The target is the stress-response A/B barrel domain-containing protein from Leifsonia xyli subsp. xyli.

Target sequence: MTIRHVVMLKLATEDPSERAEQVARIKAGIESLPAVVPEILSFEVGINALFSGENHDVVLIGDFADAEALQRYVDAPAHREIAGYIRTVVRGRSAVDFEL

Starting nanobody, numbered sequentially along the chain: QVQLVESGGGSVQAGGSLRLSCAASGNTSSLKKMGWFRQGPGKEREGVASISLRFGVTYYTDSVKGRFTISQDNAKNTIYLQMNSLKPEDTAMYFCAGFDSIYGDPDLPEDADYWGRGTQVTVSS

Every structure and binding outcome here is a computational prediction, and none has been measured.

## Y59F

What happens when the binder's Y59, in CDR2, loses its hydroxyl through Y59F? The modelled interface holds about steady, and the starting design remains the running best. Both rings rest against the target's R80, so the hydroxyl seems to add little.

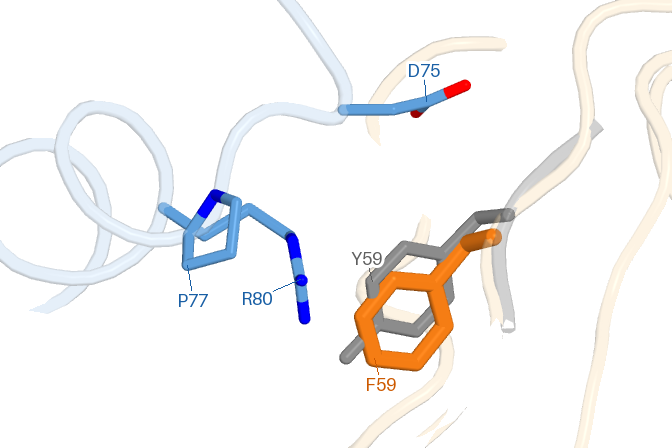
Y59F near the target's D75, P77 and R80, with the old side chain in gray, the new one in orange and target residues in blue. These views use one predicted model apiece and draw its polar contacts as dashes; the text goes by what most predictions agree on, which may be fewer bonds.

## V57K

How does V57K, also in CDR2, affect the complex? The modelled interface deteriorates. Valine lies against the target's helical Q71 and R72, whereas the lysine candidate has no reliable predicted placement. A positive charge beside R72 may be unwelcome.

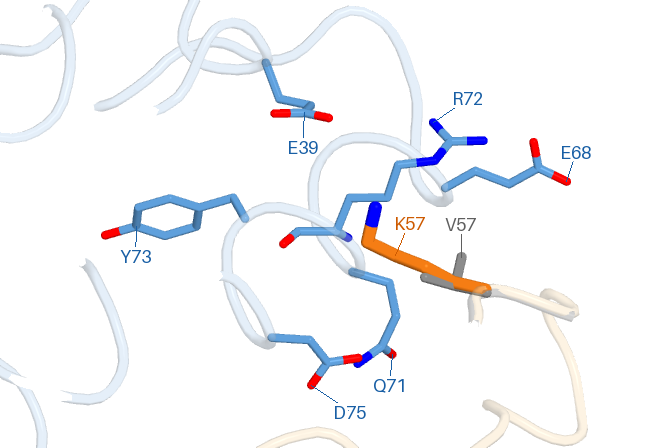
V57K superimposed on the earlier design's pose, with the target's E68, Q71, R72 and D75 among the residues drawn.

## S52T

What does an extra methyl group do in the CDR2 mutation S52T? It makes the modelled interface deteriorate. Serine touches the target's Q71, but with threonine the prediction settles on no convincing arrangement. There may be too little room for a branched side chain.

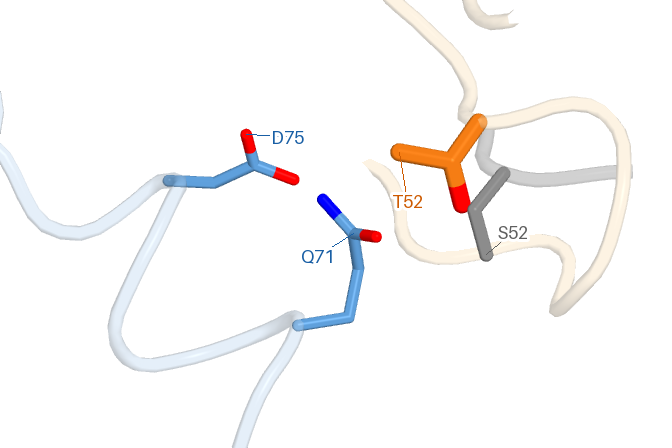
S52T beside the target's Q71 and D75.

## K33T

How does the binder fare with K33T in CDR1? Its modelled interface deteriorates. Lysine forms a salt bridge with the target's D75, which short, neutral threonine cannot reproduce. The candidate's placement becomes uncertain, suggesting that this charge pair helps anchor the nanobody.

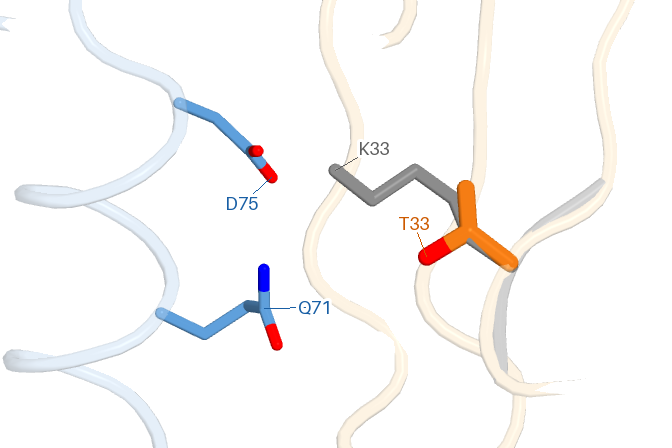
K33T overlaid on the earlier design's pose, near the target's Q71 and D75.

## A112V

What follows from A112V in CDR3? The modelled interface is essentially unchanged, and the mutation is not kept. Neither alanine nor valine makes a lasting contact with the target, so the added bulk probably has nothing to act on.

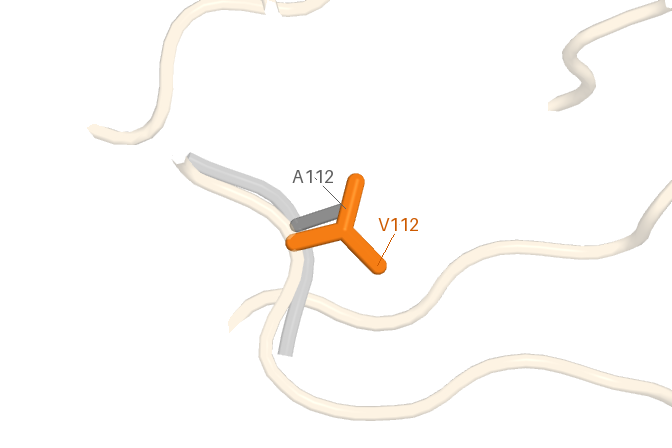
A112V, with no target residue close enough to be drawn.

## Y59I

What if Y59I replaces the binder's ring with a branched aliphatic side chain? The modelled interface improves, and this candidate becomes the running best. Tyrosine leaned on the target's R80, while isoleucine sits against D75. The binder's P106 also loses its contact with R80. Since phenylalanine made little difference, the gain may come from isoleucine's compact shape fitting this helical surface.

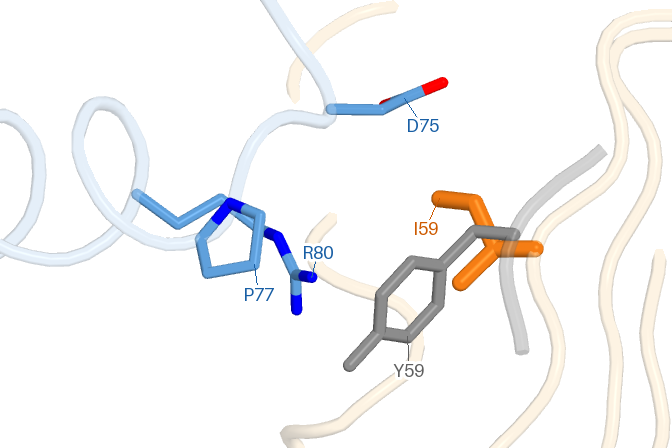
Y59I with the target's D75, P77 and R80.

## V57I

With I59 in place, what does V57I do? The modelled interface improves greatly, giving a new running best that carries both isoleucines. Valine in this background touches the target's E68, Q71 and R72. Isoleucine keeps only the latter two, and the binder's S52 loses touch with Q71.

The contacts alone do not explain the gain. A slightly larger nonpolar group may fit more snugly against the carbon-rich stems of Q71 and R72, without the charge that lysine brought.

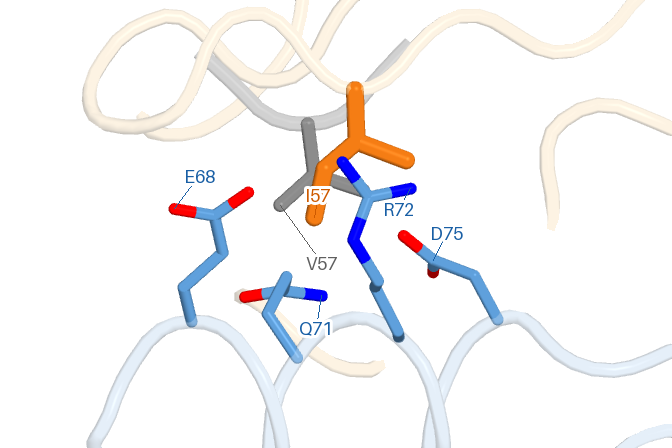
V57I alongside the target's E68, Q71, R72 and D75.

## D107H

What is the effect of D107H in CDR3? The modelled interface deteriorates. Aspartate makes a salt bridge with the target's R80, and histidine replaces it with a hydrogen bond. A mostly neutral ring is probably a poorer partner for arginine than a negative carboxylate.

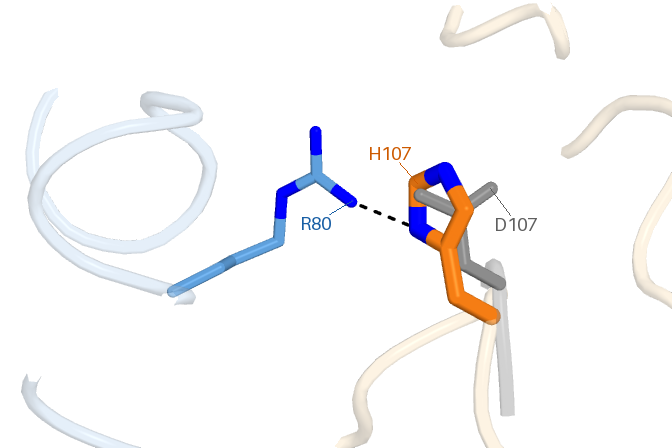
D107H next to the target's R80.

## Y103Q

How does the CDR3 mutation Y103Q turn out? This candidate's modelled interface deteriorates. Tyrosine nestles against the target's V74 and the strand residue R93, and also hydrogen-bonds to R93. Glutamine only grazes V74, H79, R87 and R93. It seems unable to match the ring's combination of a broad face and a well-placed polar tip.

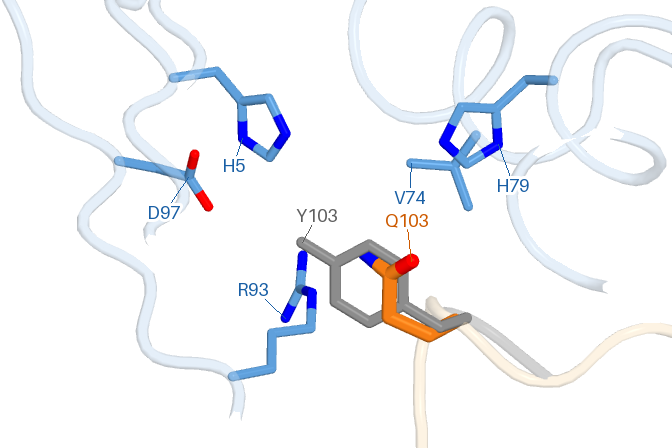
Y103Q among the target's H5, V74, H79, R93 and D97.

## F55K

What happens when F55K puts a positive charge in CDR2? The modelled interface deteriorates sharply. Phenylalanine covers the target's A67, E68 and Q71, while the lysine candidate cannot be positioned with confidence. Lysine could in principle pair with E68, but the nonpolar ring appears to matter more.

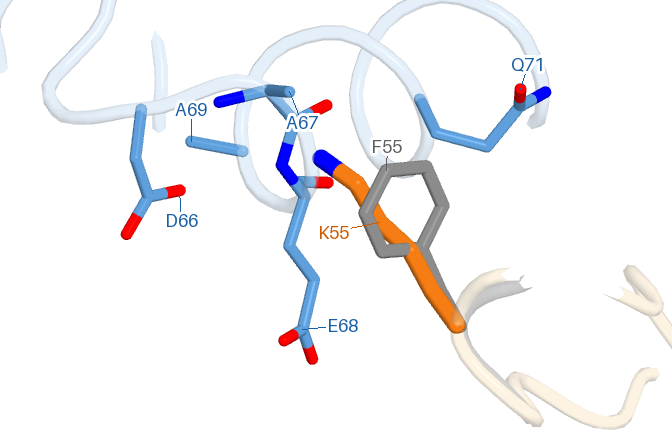
F55K superimposed on the earlier design's pose, near the target's D66, A67, E68, A69 and Q71.

## L108Y

What comes of L108Y in CDR3? A large improvement in the modelled interface follows, and Y108 joins I57 and I59 in the running best. Leucine just brushes the target's R87, whereas tyrosine lies against it. Aromatic rings suit arginine's flat, charged end, which may account for the gain. The binder's CDR2 also picks up contacts, I57 with the target's D75 and I59 with R80, so the benefit may extend beyond the mutated site.

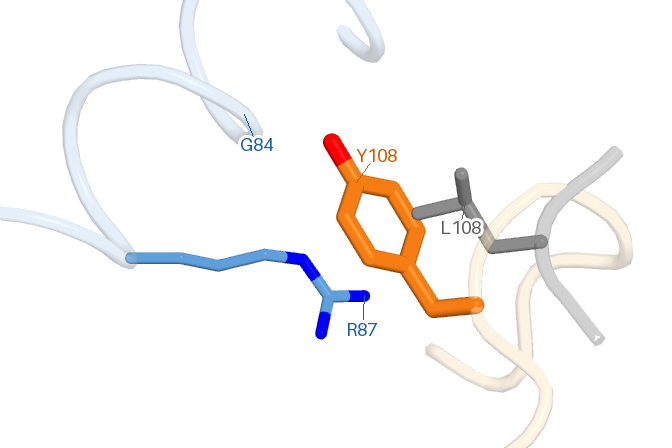
L108Y with the target's G84 and R87.

## K33E

How does the complex respond when K33E reverses the binder's charge in CDR1? The modelled interface deteriorates severely, and no dependable arrangement emerges. Glutamate cannot make lysine's salt bridge and would probably repel the target's D75. Together with K33T, this points to a need for positive charge here.

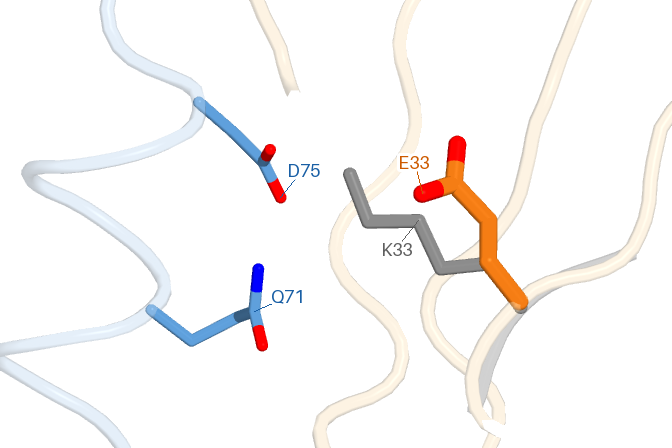
K33E overlaid on the earlier design's pose, beside the target's Q71 and D75.

## I102F

What does the larger side chain of I102F do in CDR3? The modelled interface deteriorates. The backbone hydrogen bond to the target's Q71 survives, and the ring adds contacts with L70, Q71 and V74. Those contacts do not explain the decline, though fitting in the ring may strain the loop.

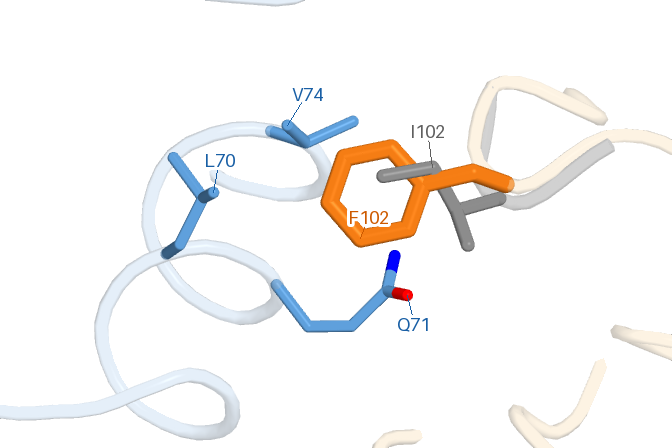
I102F near the target's L70, Q71 and V74.

## D107P

Where does D107P leave the binder? Its modelled interface deteriorates markedly, and its position on the target becomes uncertain. As with histidine, the salt bridge to the target's R80 is given up. Proline also restricts the backbone and may distort CDR3, which could explain the larger setback.

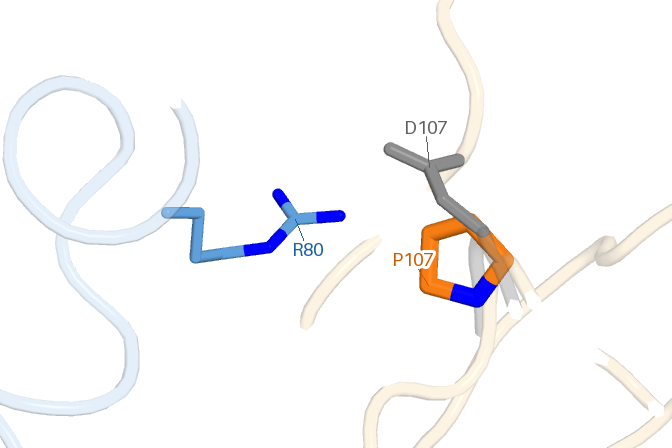
D107P placed onto the earlier design's pose, next to the target's R80.

## F55H

What happens when F55H exchanges one ring for another in the binder? The modelled interface deteriorates steeply. Histidine touches the same target residues as phenylalanine, A67, E68 and Q71, so the pattern of contacts offers no explanation. Its smaller, more polar ring probably covers this patch less favorably.

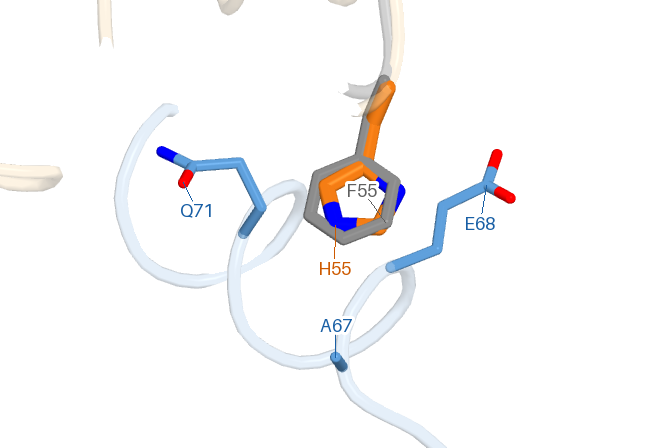
F55H against the target's A67, E68 and Q71.

## F55K with Y108

How does F55K fare now that the running best carries Y108? Once again the modelled interface deteriorates sharply. With no ring to cover the target's A67, E68 and Q71, the candidate has no trustworthy placement. The gain from Y108 apparently cannot make up for losing F55.

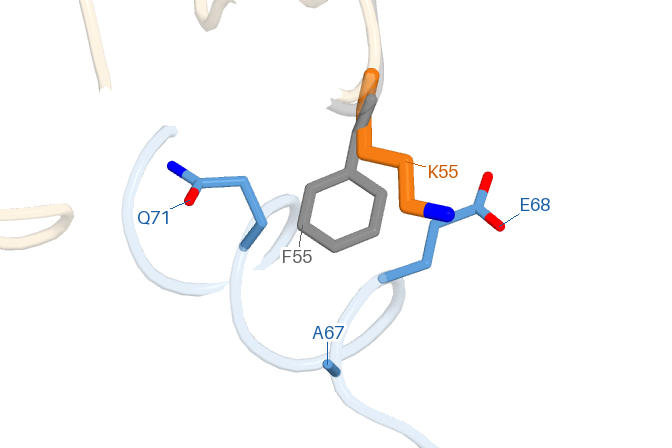
F55K with the target's A67, E68 and Q71.

## D111L

What results when D111L removes a negative charge from CDR3? The modelled interface stays about level, and the running best keeps its aspartate. The salt bridge to the target's R87 gives way to leucine resting against the same residue. The binder's Y103 also gains contact with the target's H79, and Y108 with G84. These additions may offset the lost charge pair.

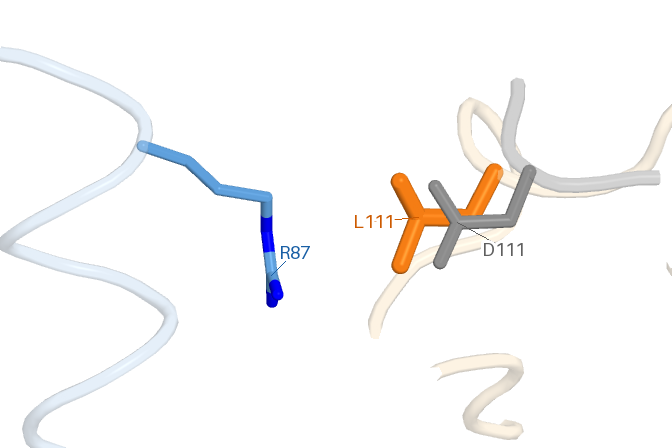
D111L beside the target's R87.

## I59R

What does I59R do to the binder's fit at CDR2? It causes a large deterioration in the modelled interface. Isoleucine touches the target's D75 and R80. Arginine keeps the R80 contact but brings two positive charges close together, and the binder's I57 loses its contact with D75. Repulsion is a likely cause, since all the uncharged residues tried here fare better.

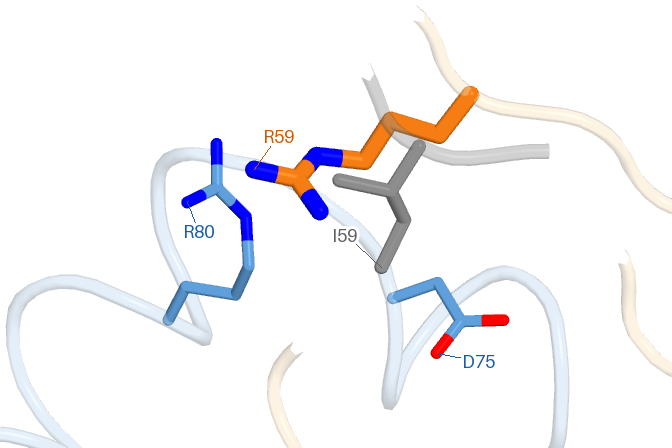
I59R near the target's D75 and R80.

## What the predictions favor

The best design overall carries V57I, Y59I and L108Y. Its modelled interface is greatly improved over the starting design's and is predicted with confidence.

Final sequence: QVQLVESGGGSVQAGGSLRLSCAASGNTSSLKKMGWFRQGPGKEREGVASISLRFGITIYTDSVKGRFTISQDNAKNTIYLQMNSLKPEDTAMYFCAGFDSIYGDPDYPEDADYWGRGTQVTVSS

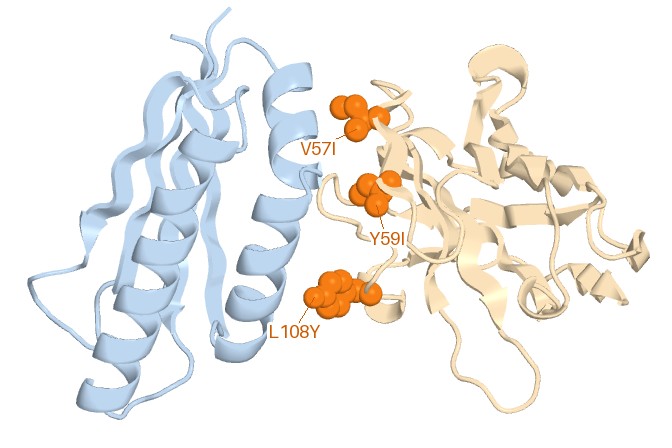
The whole final complex, with the target in pale blue, the binder in pale orange and the side chains that differ from the start as orange spheres.

On the target's helical surface from A67 to R80, the predictions favor nonpolar binder side chains of the right shape: F55 over A67, E68 and Q71, I57 against Q71, R72 and D75, and I59 against D75 and R80. In CDR3 they favor tyrosines facing arginines, with Y103 at the target's V74 and R93, and Y108 at R87.

Complementary charges complete the modelled interface. The binder's K33 pairs with the target's D75, and its D107 pairs with R80, as does the untested D105. Binder position 111 is more tolerant, accepting either aspartate or leucine against R87.

The predictions argue against positive charge at binder positions 55, 57 and 59, against giving up the charges at 33 and 107, and against histidine at 55 or glutamine at 103. They also disfavor extra bulk at S52 and at I102, whose backbone hydrogen-bonds to the target's Q71. Added contacts seem to help only where shape and charge suit the surface.